# Reading a binder interface on an AMIN-like domain, one change at a time

A tryptophan is the residue to notice first at this site. It sits in a strand of the target, next to a lysine, with threonines and a methionine close by and glutamates near the edges. The surface therefore offers a binder both greasy and charged footholds. The target is an AMIN-like domain-containing protein from Nocardiaceae, and the sequence below may be only one domain of it. The binder is a small designed protein of 91 residues.

Target sequence: MRIGSPPPKAPPSLVVPGTETNAPLPIAEVTAVAIEHLDDRSRVTYHLSGTGTVTWKVEYVSEAIRGGDNHVVDVNGSSILQIDIMGATALQQFPPIETSGGTISSVETALVSGEIVQSFVGTAAGRPEFQATGMESPGQIVVDVFYAPA

Starting binder sequence: RLEERLRRALRDRFGDRIDDDDLHIRYDEDRNEADVTFRDRDGDDGLRVYVKRSGGIFHMAIERLSRDPAFEAEASRLIARIVLAYLRRRR

The two are predicted to dock like this:
């Protein structure tokens, strides 16, 4: 005797209307943090993988306070740029980066929740100009910290 | 229309938390940019999300007036996902 039935249908109303807005948003991953010293700027690149929408906020802060546990991070630099990367996780720890010869002196990056990666960038001079851009293919967030005009 | 889609999505996801009267949406098709701001009903929290796309590169500014980082992250990502669907890639 054979008993066969088709698999049950998906639950009717939990999936269909508003799928684009009601579904959990995919989470990207920060896979690497890299620094370059260029002629007119230093550059931090946050490499991303995954298909999720990521947003970011970049601002100078007077004190590096790590989200979640609120501990103070000792950031080497004359001023501190905070980068919050939202919609991203990190599956590895990023060692603190110490560097010289550019506008960036240090970078400290950590996962502060399951969906927020936070980075503190210590600058060599007080509050230089910066620019942050996003790129696709490959996914990246690029933060440039400029030298002052001569 | 971008504004109608944003209002519907934000209401569906966040319901009572977002005051429609304090939700302001500006979409500039010629500049390929959008600026979305709101405050909650008590005026204690708020968010501004600005997005501009130039080809495969985009600029973003987020102003936090909120003490709730999880809400900030979720709202900004939903707004950005919807806005980026309307911003043209080749300009």
């Amino acid at each position: 005797m054979r008993i066969g039935s088709p698999p049950p249908k998906a639950p009717p109303s939990l999936v269909v209307p508003g799928t684009e807005t009601n579904a959990p948003l995919p989470i990207a991953e920060v896979t690497a943090v890299a620094i370059e010293h260029l002629d007119d700027r230093s550059r931090v690149t946050y490499h991303l993988s995954g298909t999720g929408t990521v947003t970011w906020k970049v601002e100078y802060v007077s004190e590096a306070i790590r989200g979640g546990d609120n501990h103070v991070v000792d950031v080497n630099g004359s001023s501190i740029l905070q980068i919050d990367i939202m919609g991203a996780t990190a599956l590895q720890q990023f060692p603190p980066i110490e560097t010289s010869g550019g506008t960036i002196s240090s970078v400290e990056t950590a996962l502060v929740s399951g969906e927020i990666v936070q980075s503190f960038v210590g600058t060599a001079a007080g509050r230089p100009e910066f620019q942050a851009t996003g790129m696709e293919s490959p996914g990246q967030i690029v933060v440039d910290v400029f030298y002052a005009p001569a | 229309r971008l504004e109608e889609r944003l209002r519907r999505a934000l209401r569906d996801r966040f319901g009572d938390r977002i005051d429609d009267d304090d939700l302001h949406i500006r979409y500039d098709e010629d500049r390929n940019e959008a600026d979305v701001t709101f405050r909650d009903r008590d005026g204690d929290d708020g968010l501004r999300v600005y997005v501009k796309r130039s080809g495969g590169i985009f600029h973003m500014a987020i102003e936090r007036l909120s003490r709730d980082p999880a809400f900030e992250a979720e709202a900004s990502r939903l707004i950005a996902r919807i806005v980026l669907a309307y911003l043209r890639r080749r300009r």

Every structure and every verdict on binding here is computed; none has been measured at the bench.

The starting binder, our first incumbent, uses two elements. Its strand 4 runs alongside the target's strand around Gly134, where binder Phe58 pairs backbone to backbone and also covers target Trp56. Its helix 2 brings Glu72 to target Lys57 and Arg77 to target Glu115, each in a salt bridge. Each mutant below is compared with the incumbent at that point, and its changes are kept only if it takes over.

## p.Phe58Gln/p.Ile62Val/p.Arg64Gly

For p.Phe58Gln/p.Ile62Val/p.Arg64Gly, predicted binding to the target is lower, by a plain margin, so the incumbent stays. Phe58 contacts target Trp56, Gly134, Met135 and Glu136; Gln58 keeps only Trp56 and loses the backbone pairing with Gly134. Ile62 leaves Thr55 and Lys57, and residue 64 leaves Lys57, with no steady replacement contacts. The binder also shifts, costing Arg53 its salt bridge with target Glu136. Smaller side chains at 62 and 64 probably give up contact area, but the three changes cannot be separated.

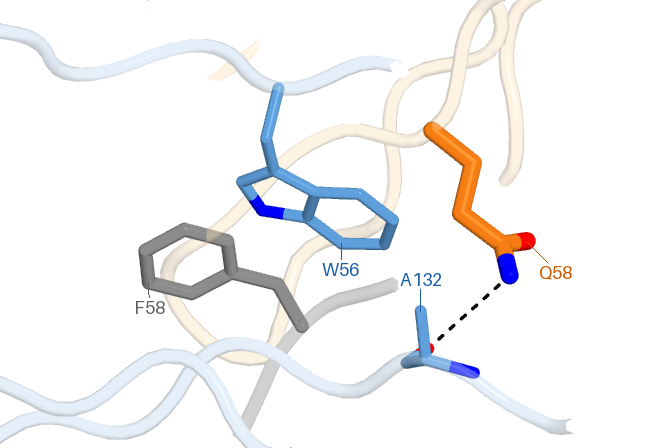
Close-up of p.Phe58Gln with target Trp56 and Ala132, the old side chain in gray, the new one in orange and the target's residues in blue. Dashes in these pictures mark polar contacts in a single prediction; the text goes by what most predictions agree on, which may be fewer bonds.

## p.Arg64Ser/p.Ser76Val/p.Arg89Leu

The computed binding call for p.Arg64Ser/p.Ser76Val/p.Arg89Leu against the target is a large loss, and the incumbent stays. In the incumbent, loop residue Arg64 lies against target Lys57, while Ser76 on helix 2 hydrogen-bonds to target Thr55. Arg89 has no steady contact. The model finds no dependable placement for the mutant, so its new contacts cannot be read. Valine cannot replace the hydrogen bond from serine's side chain, which may be part of the cost.

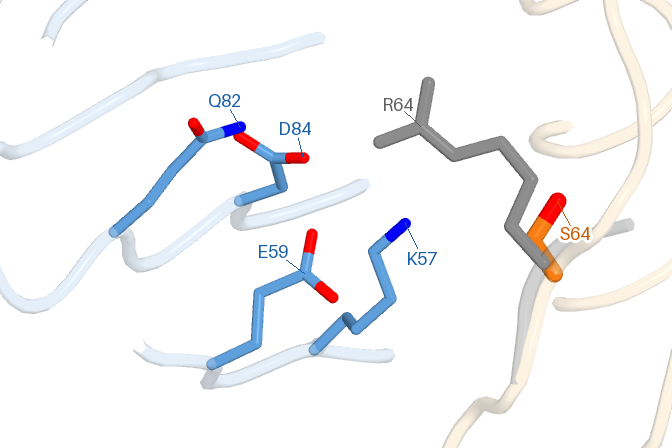
Close-up of p.Arg64Ser with target Lys57, Glu59, Gln82 and Asp84.

## p.Phe58Met/p.Arg64Gln/p.Glu72Lys

Swapping in p.Phe58Met/p.Arg64Gln/p.Glu72Lys is predicted to leave the binder a much weaker binder of the target; the incumbent is unchanged. Phe58 covers Trp56 and its neighbors, Arg64 touches Lys57, and Glu72 forms a salt bridge with that same lysine while resting on target Met86. The mutant has no trustworthy docked position. The likeliest problem is charge: Lys72 would face target Lys57, turning attraction into repulsion. The other two changes may also contribute.

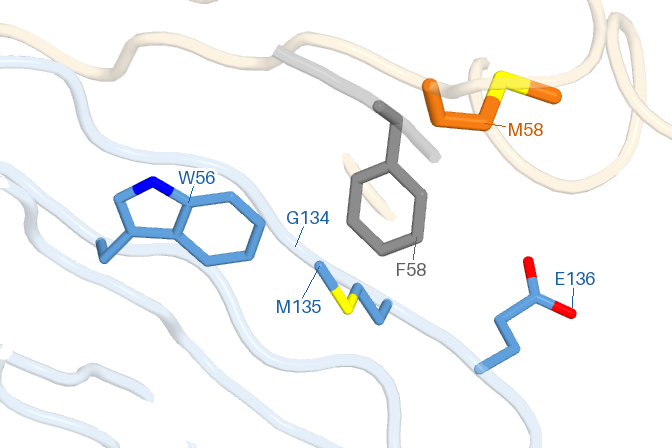
Close-up of p.Phe58Met with target Trp56, Gly134, Met135 and Glu136.

## p.Phe58Asp/p.Ile62Val

p.Phe58Asp/p.Ile62Val — predicted call: much worse, with the incumbent retained. Phe58 is the strand residue beside target Trp56 and Glu136, and Ile62 sits farther along the strand against Thr55 and Lys57. Once both are changed, the model no longer commits to a bound arrangement. Aspartate puts a negative charge near target Glu136, a plausible source of repulsion. Valine is a much milder change, though its share is not isolated.

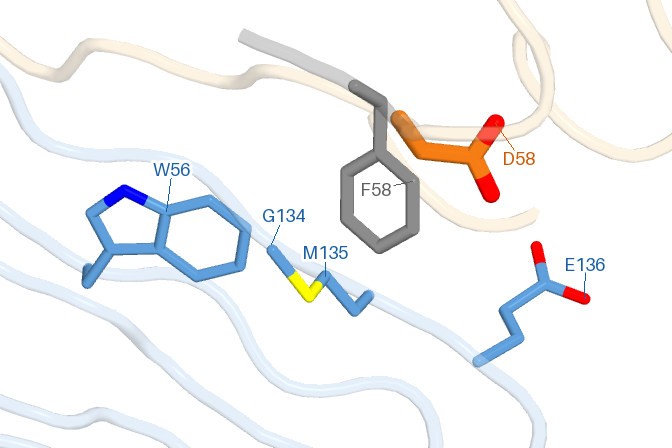
Close-up of p.Phe58Asp with target Trp56, Gly134, Met135 and Glu136.

## p.Arg77Pro/p.Arg81Glu

The predicted outcome of p.Arg77Pro/p.Arg81Glu is a large loss of binding to the target, and the incumbent stays. Arg77, on helix 2, is the busiest residue in the interface. It contacts target Leu25, Met86 and Gly87, its side chain hydrogen-bonds to the backbone of Pro26 and Thr53, and it forms a salt bridge with Glu115. Arg81, further along the helix, touches Leu25 and Thr53. The mutant yields no reliable pose. Proline lacks the charge for the Glu115 salt bridge, which probably matters, but Glu81 changes too.

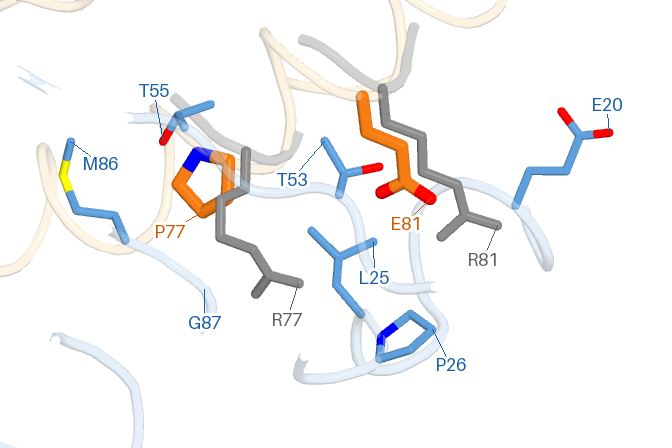
Close-up of p.Arg77Pro/p.Arg81Glu with target Glu20, Leu25, Pro26, Thr53, Thr55, Met86 and Gly87.

## p.Arg5Leu/p.Arg64Glu

With p.Arg5Leu/p.Arg64Glu, predicted binding deteriorates sharply versus the incumbent, which carries on. Arg5, on helix 1, has no steady contact with the target, and Arg64 only lies against Lys57. The mutant cannot be placed with confidence. The contacts do not explain this: a glutamate near a lysine looks favorable on charge alone, yet the prediction goes the other way.

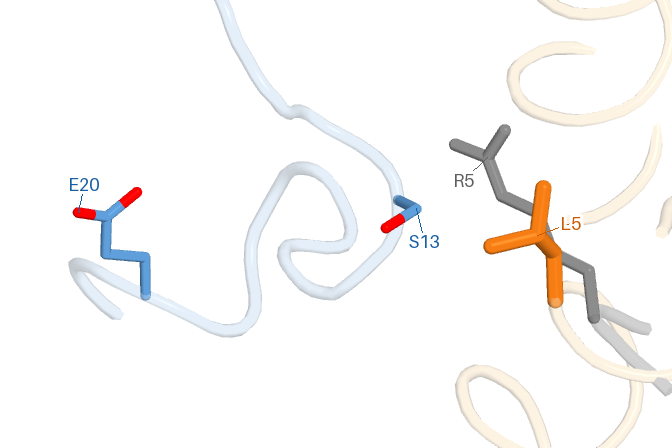
Close-up of p.Arg5Leu with target Ser13 and Glu20.

## p.Phe58Glu/p.Met60Ser/p.Arg64Glu

For p.Phe58Glu/p.Met60Ser/p.Arg64Glu, predicted binding to the target is far lower, and the incumbent holds. Phe58 and Met60 both contact target Trp56, and Met60 also reaches Thr55; Arg64 touches Lys57. No firm binding position emerges for the mutant. Two greasy side chains beside a tryptophan have become polar or charged, which probably weakens that patch. Which change costs most is unknown.

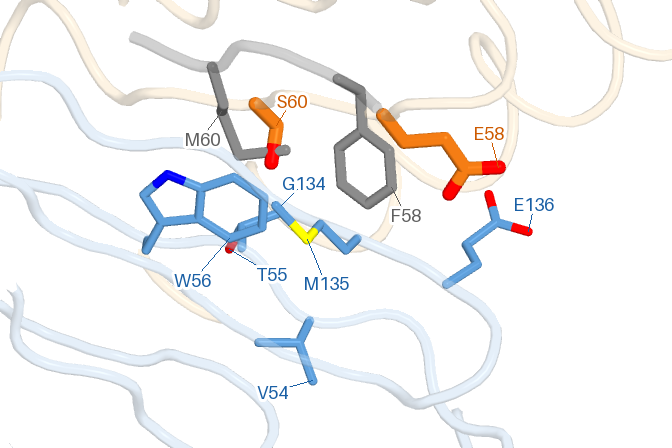
Close-up of p.Phe58Glu/p.Met60Ser with target Val54, Thr55, Trp56, Gly134, Met135 and Glu136.

## p.Arg77Trp/p.Arg81Ser

The computed binding call for p.Arg77Trp/p.Arg81Ser against the target is a large loss, leaving the incumbent in place. Arg77 still holds target Glu115 and the backbone of Pro26 and Thr53, with Arg81 next to it on Leu25 and Thr53. The prediction gives no settled pose for the mutant. Tryptophan is large but uncharged, so bulk alone probably cannot stand in for the salt bridge. The loss of Arg81 is mixed into the result.

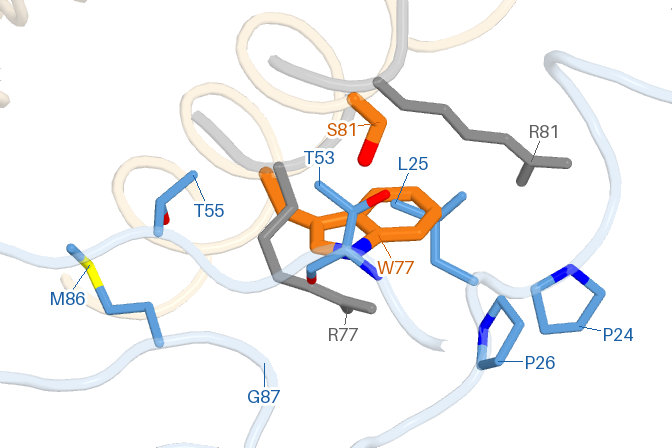
Close-up of p.Arg77Trp/p.Arg81Ser with target Pro24, Leu25, Pro26, Thr53, Thr55, Met86 and Gly87.

## p.Ile57Leu/p.Phe58Met/p.Ala80Ser

Swapping in p.Ile57Leu/p.Phe58Met/p.Ala80Ser is predicted to leave the binder a much weaker binder of the target, so nothing is carried forward. Ile57 rests on target Thr133, Phe58 covers Trp56 and pairs with Gly134, and Ala80 on helix 2 only grazes Thr53 and Thr55. The mutant's position is too uncertain to interpret. These are modest substitutions, and the old contacts do not explain so large a drop.

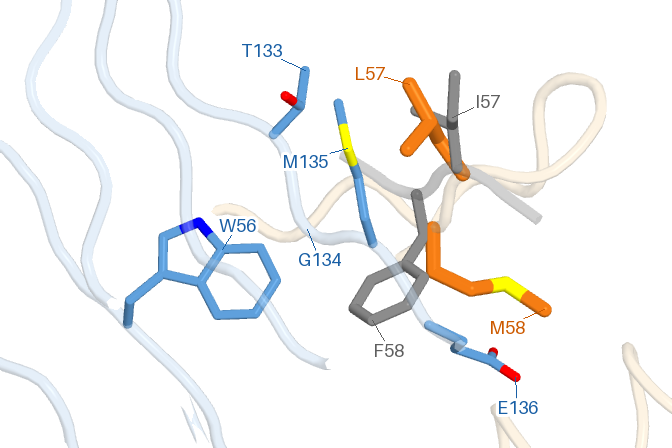
Close-up of p.Ile57Leu/p.Phe58Met with target Trp56, Thr133, Gly134, Met135 and Glu136.

## p.Arg26Asp/p.Phe58Gln

p.Arg26Asp/p.Phe58Gln — predicted call: better, by a plain margin. Both changes are kept, and this mutant becomes the incumbent. Residue 26, on strand 1, has no steady target contact before or after. Gln58 gives up Met135 and Glu136 but keeps Trp56, Gly134 and the backbone pairing with Gly134. The pose shifts: Glu72 now also rests on Lys57, while Ile62 loses Thr55. Glutamine, being polar but uncharged, appears tolerable here when the backbone pairing survives. The contacts do not show what Asp26 adds.

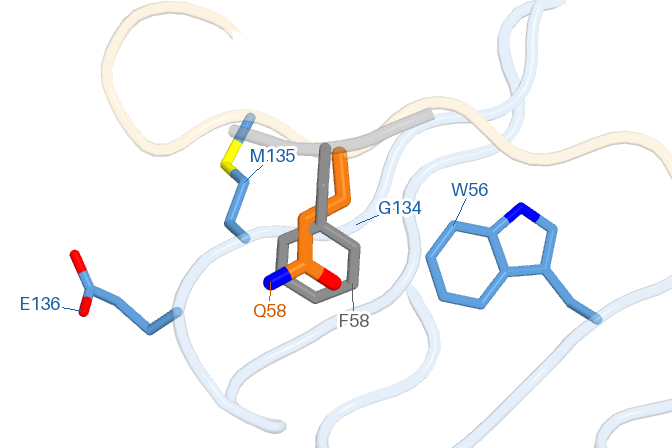
Close-up of p.Phe58Gln with target Trp56, Gly134, Met135 and Glu136.

## p.Glu72Ile/p.Leu78Phe

The predicted outcome of p.Glu72Ile/p.Leu78Phe is a large loss of binding to the target; the Asp26/Gln58 incumbent stays. Glu72 forms a salt bridge with target Lys57 and touches Met86, whereas Leu78 only brushes Leu25. The mutant has no convincing bound pose. Isoleucine might suit Met86, but it cannot pair with a lysine's charge, a probable reason for the drop. Phe78 remains a possible contributor.

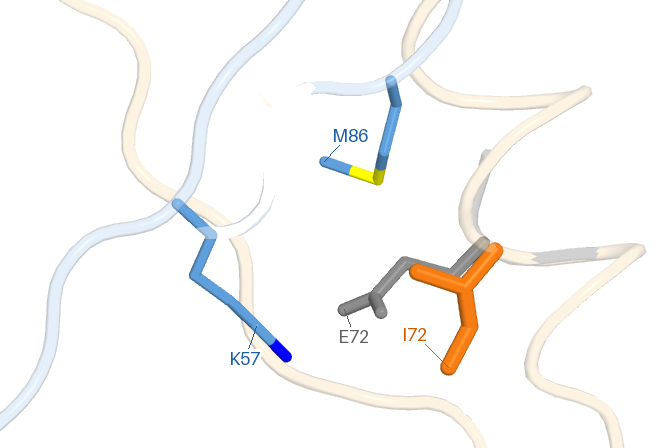
Close-up of p.Glu72Ile with target Lys57 and Met86.

## p.Arg5Asp/p.Arg77Ala/p.Arg89Tyr

With p.Arg5Asp/p.Arg77Ala/p.Arg89Tyr, predicted binding deteriorates sharply versus the incumbent, which is kept. Arg5 and Arg89 have no steady target contacts, while Arg77 is still anchored to Glu115, Pro26 and Thr53. The model cannot settle the mutant on the surface. Alanine is too short and uncharged to replace arginine's interactions, so p.Arg77Ala is a reasonable suspect, though not an isolated one.

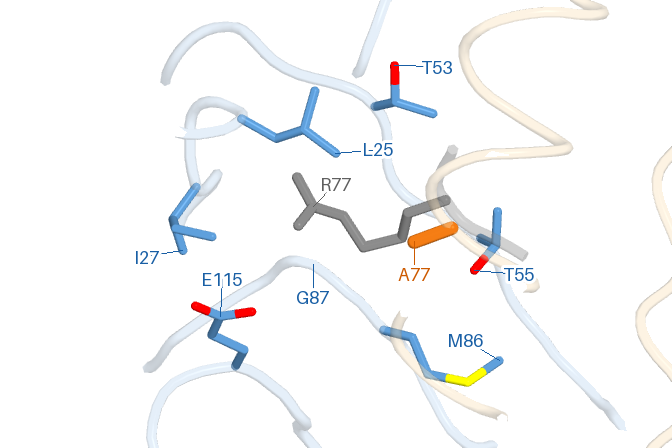
Close-up of p.Arg77Ala with target Leu25, Ile27, Thr53, Thr55, Met86, Gly87 and Glu115.

## p.Arg5Tyr/p.His59Ile/p.Glu72Pro

For p.Arg5Tyr/p.His59Ile/p.Glu72Pro, predicted binding to the target is far lower, and the incumbent remains. Arg5 is away from the interface, His59 makes only light contact with target Gln131, Ala132 and Thr133, and Glu72 holds Lys57. No stable placement is predicted for the mutant. Proline removes the negative charge facing Lys57 and tends to disrupt helices, so it is the likelier culprit, without proof.

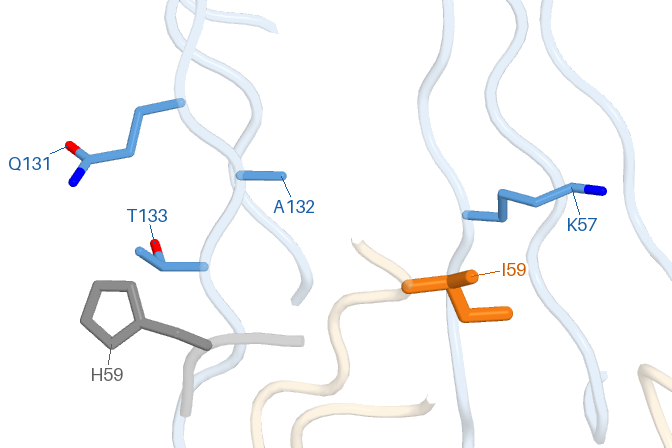
Close-up of p.His59Ile with target Lys57, Gln131, Ala132 and Thr133.

## p.Met60Leu/p.Arg77Asn

The computed binding call for p.Met60Leu/p.Arg77Asn against the target is a large loss, and the incumbent survives. Met60 touches target Thr55 and Trp56; Arg77 has its usual contacts around Glu115. The mutant's pose is unresolved. Leucine stays greasy, but asparagine is shorter than arginine and carries no charge, so the salt bridge with Glu115 should be lost. That probably matters more, though the pair was not split.

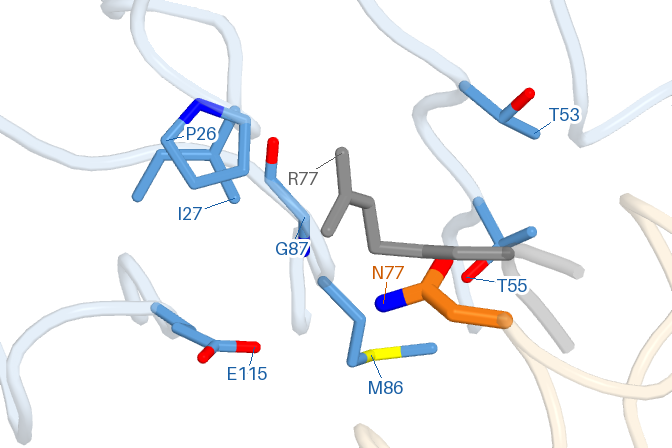
Close-up of p.Arg77Asn with target Pro26, Ile27, Thr53, Thr55, Met86, Gly87 and Glu115.

## p.Leu47Met/p.Ile62Val/p.Arg64Gly

Swapping in p.Leu47Met/p.Ile62Val/p.Arg64Gly is predicted to leave the binder a much stronger binder of the target. All three changes are kept, and the mutant becomes the incumbent. Val62 holds Lys57 and adds Met86. Gly64 makes a hydrogen bond to Lys57 through its own backbone, where Arg64 had only grazed that residue. Gln58 loses its contact with Trp56, and residue 47, on strand 3, touches nothing steadily in either version. With no side chain in the way, Gly64 may let the loop come closer to Lys57.

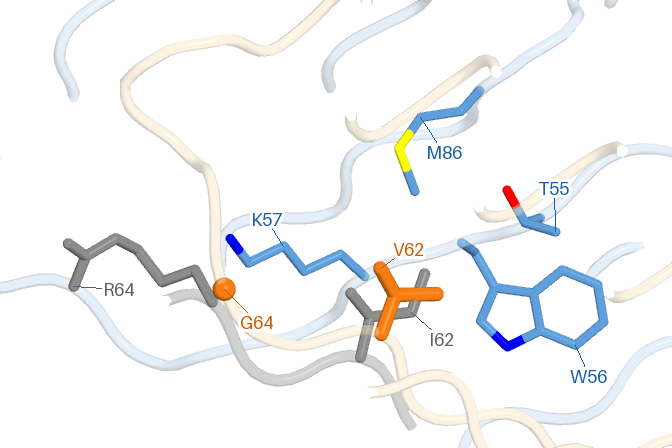
Close-up of p.Ile62Val/p.Arg64Gly with target Thr55, Trp56, Lys57 and Met86.

## p.Asp12Phe/p.Gly56Asp/p.Arg88Phe

p.Asp12Phe/p.Gly56Asp/p.Arg88Phe — predicted call: much worse, so the incumbent stays. Asp12 grazes target Asn22, Gly56 sits lightly beside Gly134, Met135 and Glu136, and Arg88 forms a salt bridge with Glu136. The model loses confidence in any one pose. Charge offers a likely reason: the mutant removes a positive partner of Glu136 and adds a negative neighbor. The separate effects are unknown.

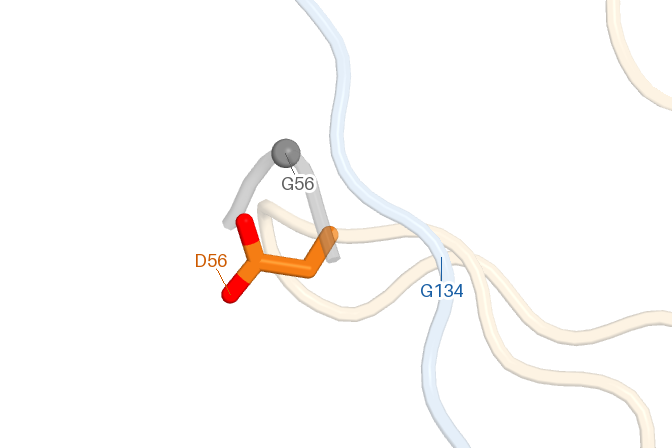
Close-up of p.Gly56Asp with target Gly134.

## The best design overall

The last incumbent is the best design overall, predicted to bind far better than the starting binder. It carries p.Arg26Asp/p.Leu47Met/p.Phe58Gln/p.Ile62Val/p.Arg64Gly.

Final binder sequence: RLEERLRRALRDRFGDRIDDDDLHIDYDEDRNEADVTFRDRDGDDGMRVYVKRSGGIQHMAVEGLSRDPAFEAEASRLIARIVLAYLRRRR

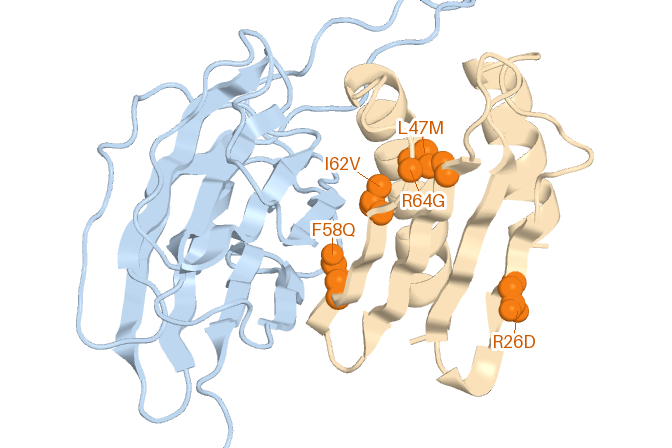
The whole final complex, with the target in pale blue, the binder in pale orange and the side chains that differ from the start as orange spheres.

## What this target wants from a binder

The predictions favor a long, positively charged side chain at binder position 77, reaching target Glu115 and the backbone of Pro26 and Thr53. Proline, tryptophan, alanine and asparagine all came with large predicted losses, though always alongside other changes. Position 72 favors a negative charge facing Lys57; lysine, isoleucine and proline all fared badly there, again in company.

On strand 4, keep the backbone pairing with Gly134. Glutamine at 58 can work, while aspartate, glutamate and methionine appeared only in losing mutants. Avoid adding negative charge near Glu136, and keep Arg88 as its partner. A greasy residue at 60 suits Trp56 and Thr55, although leucine's own effect is untested. Valine at 62 and glycine at 64 suit Lys57 in the final design; serine, glutamine and glutamate at 64 never appeared in a winner.

Context matters as much as contact. Gln58, Val62 and Gly64 together lose in the starting binder, yet all three sit in the best design. The only differences between those two sequences are Asp26 and Met47, neither of which touches the target steadily. The contacts do not say how they help, so a change that fails once may deserve another look in a new background.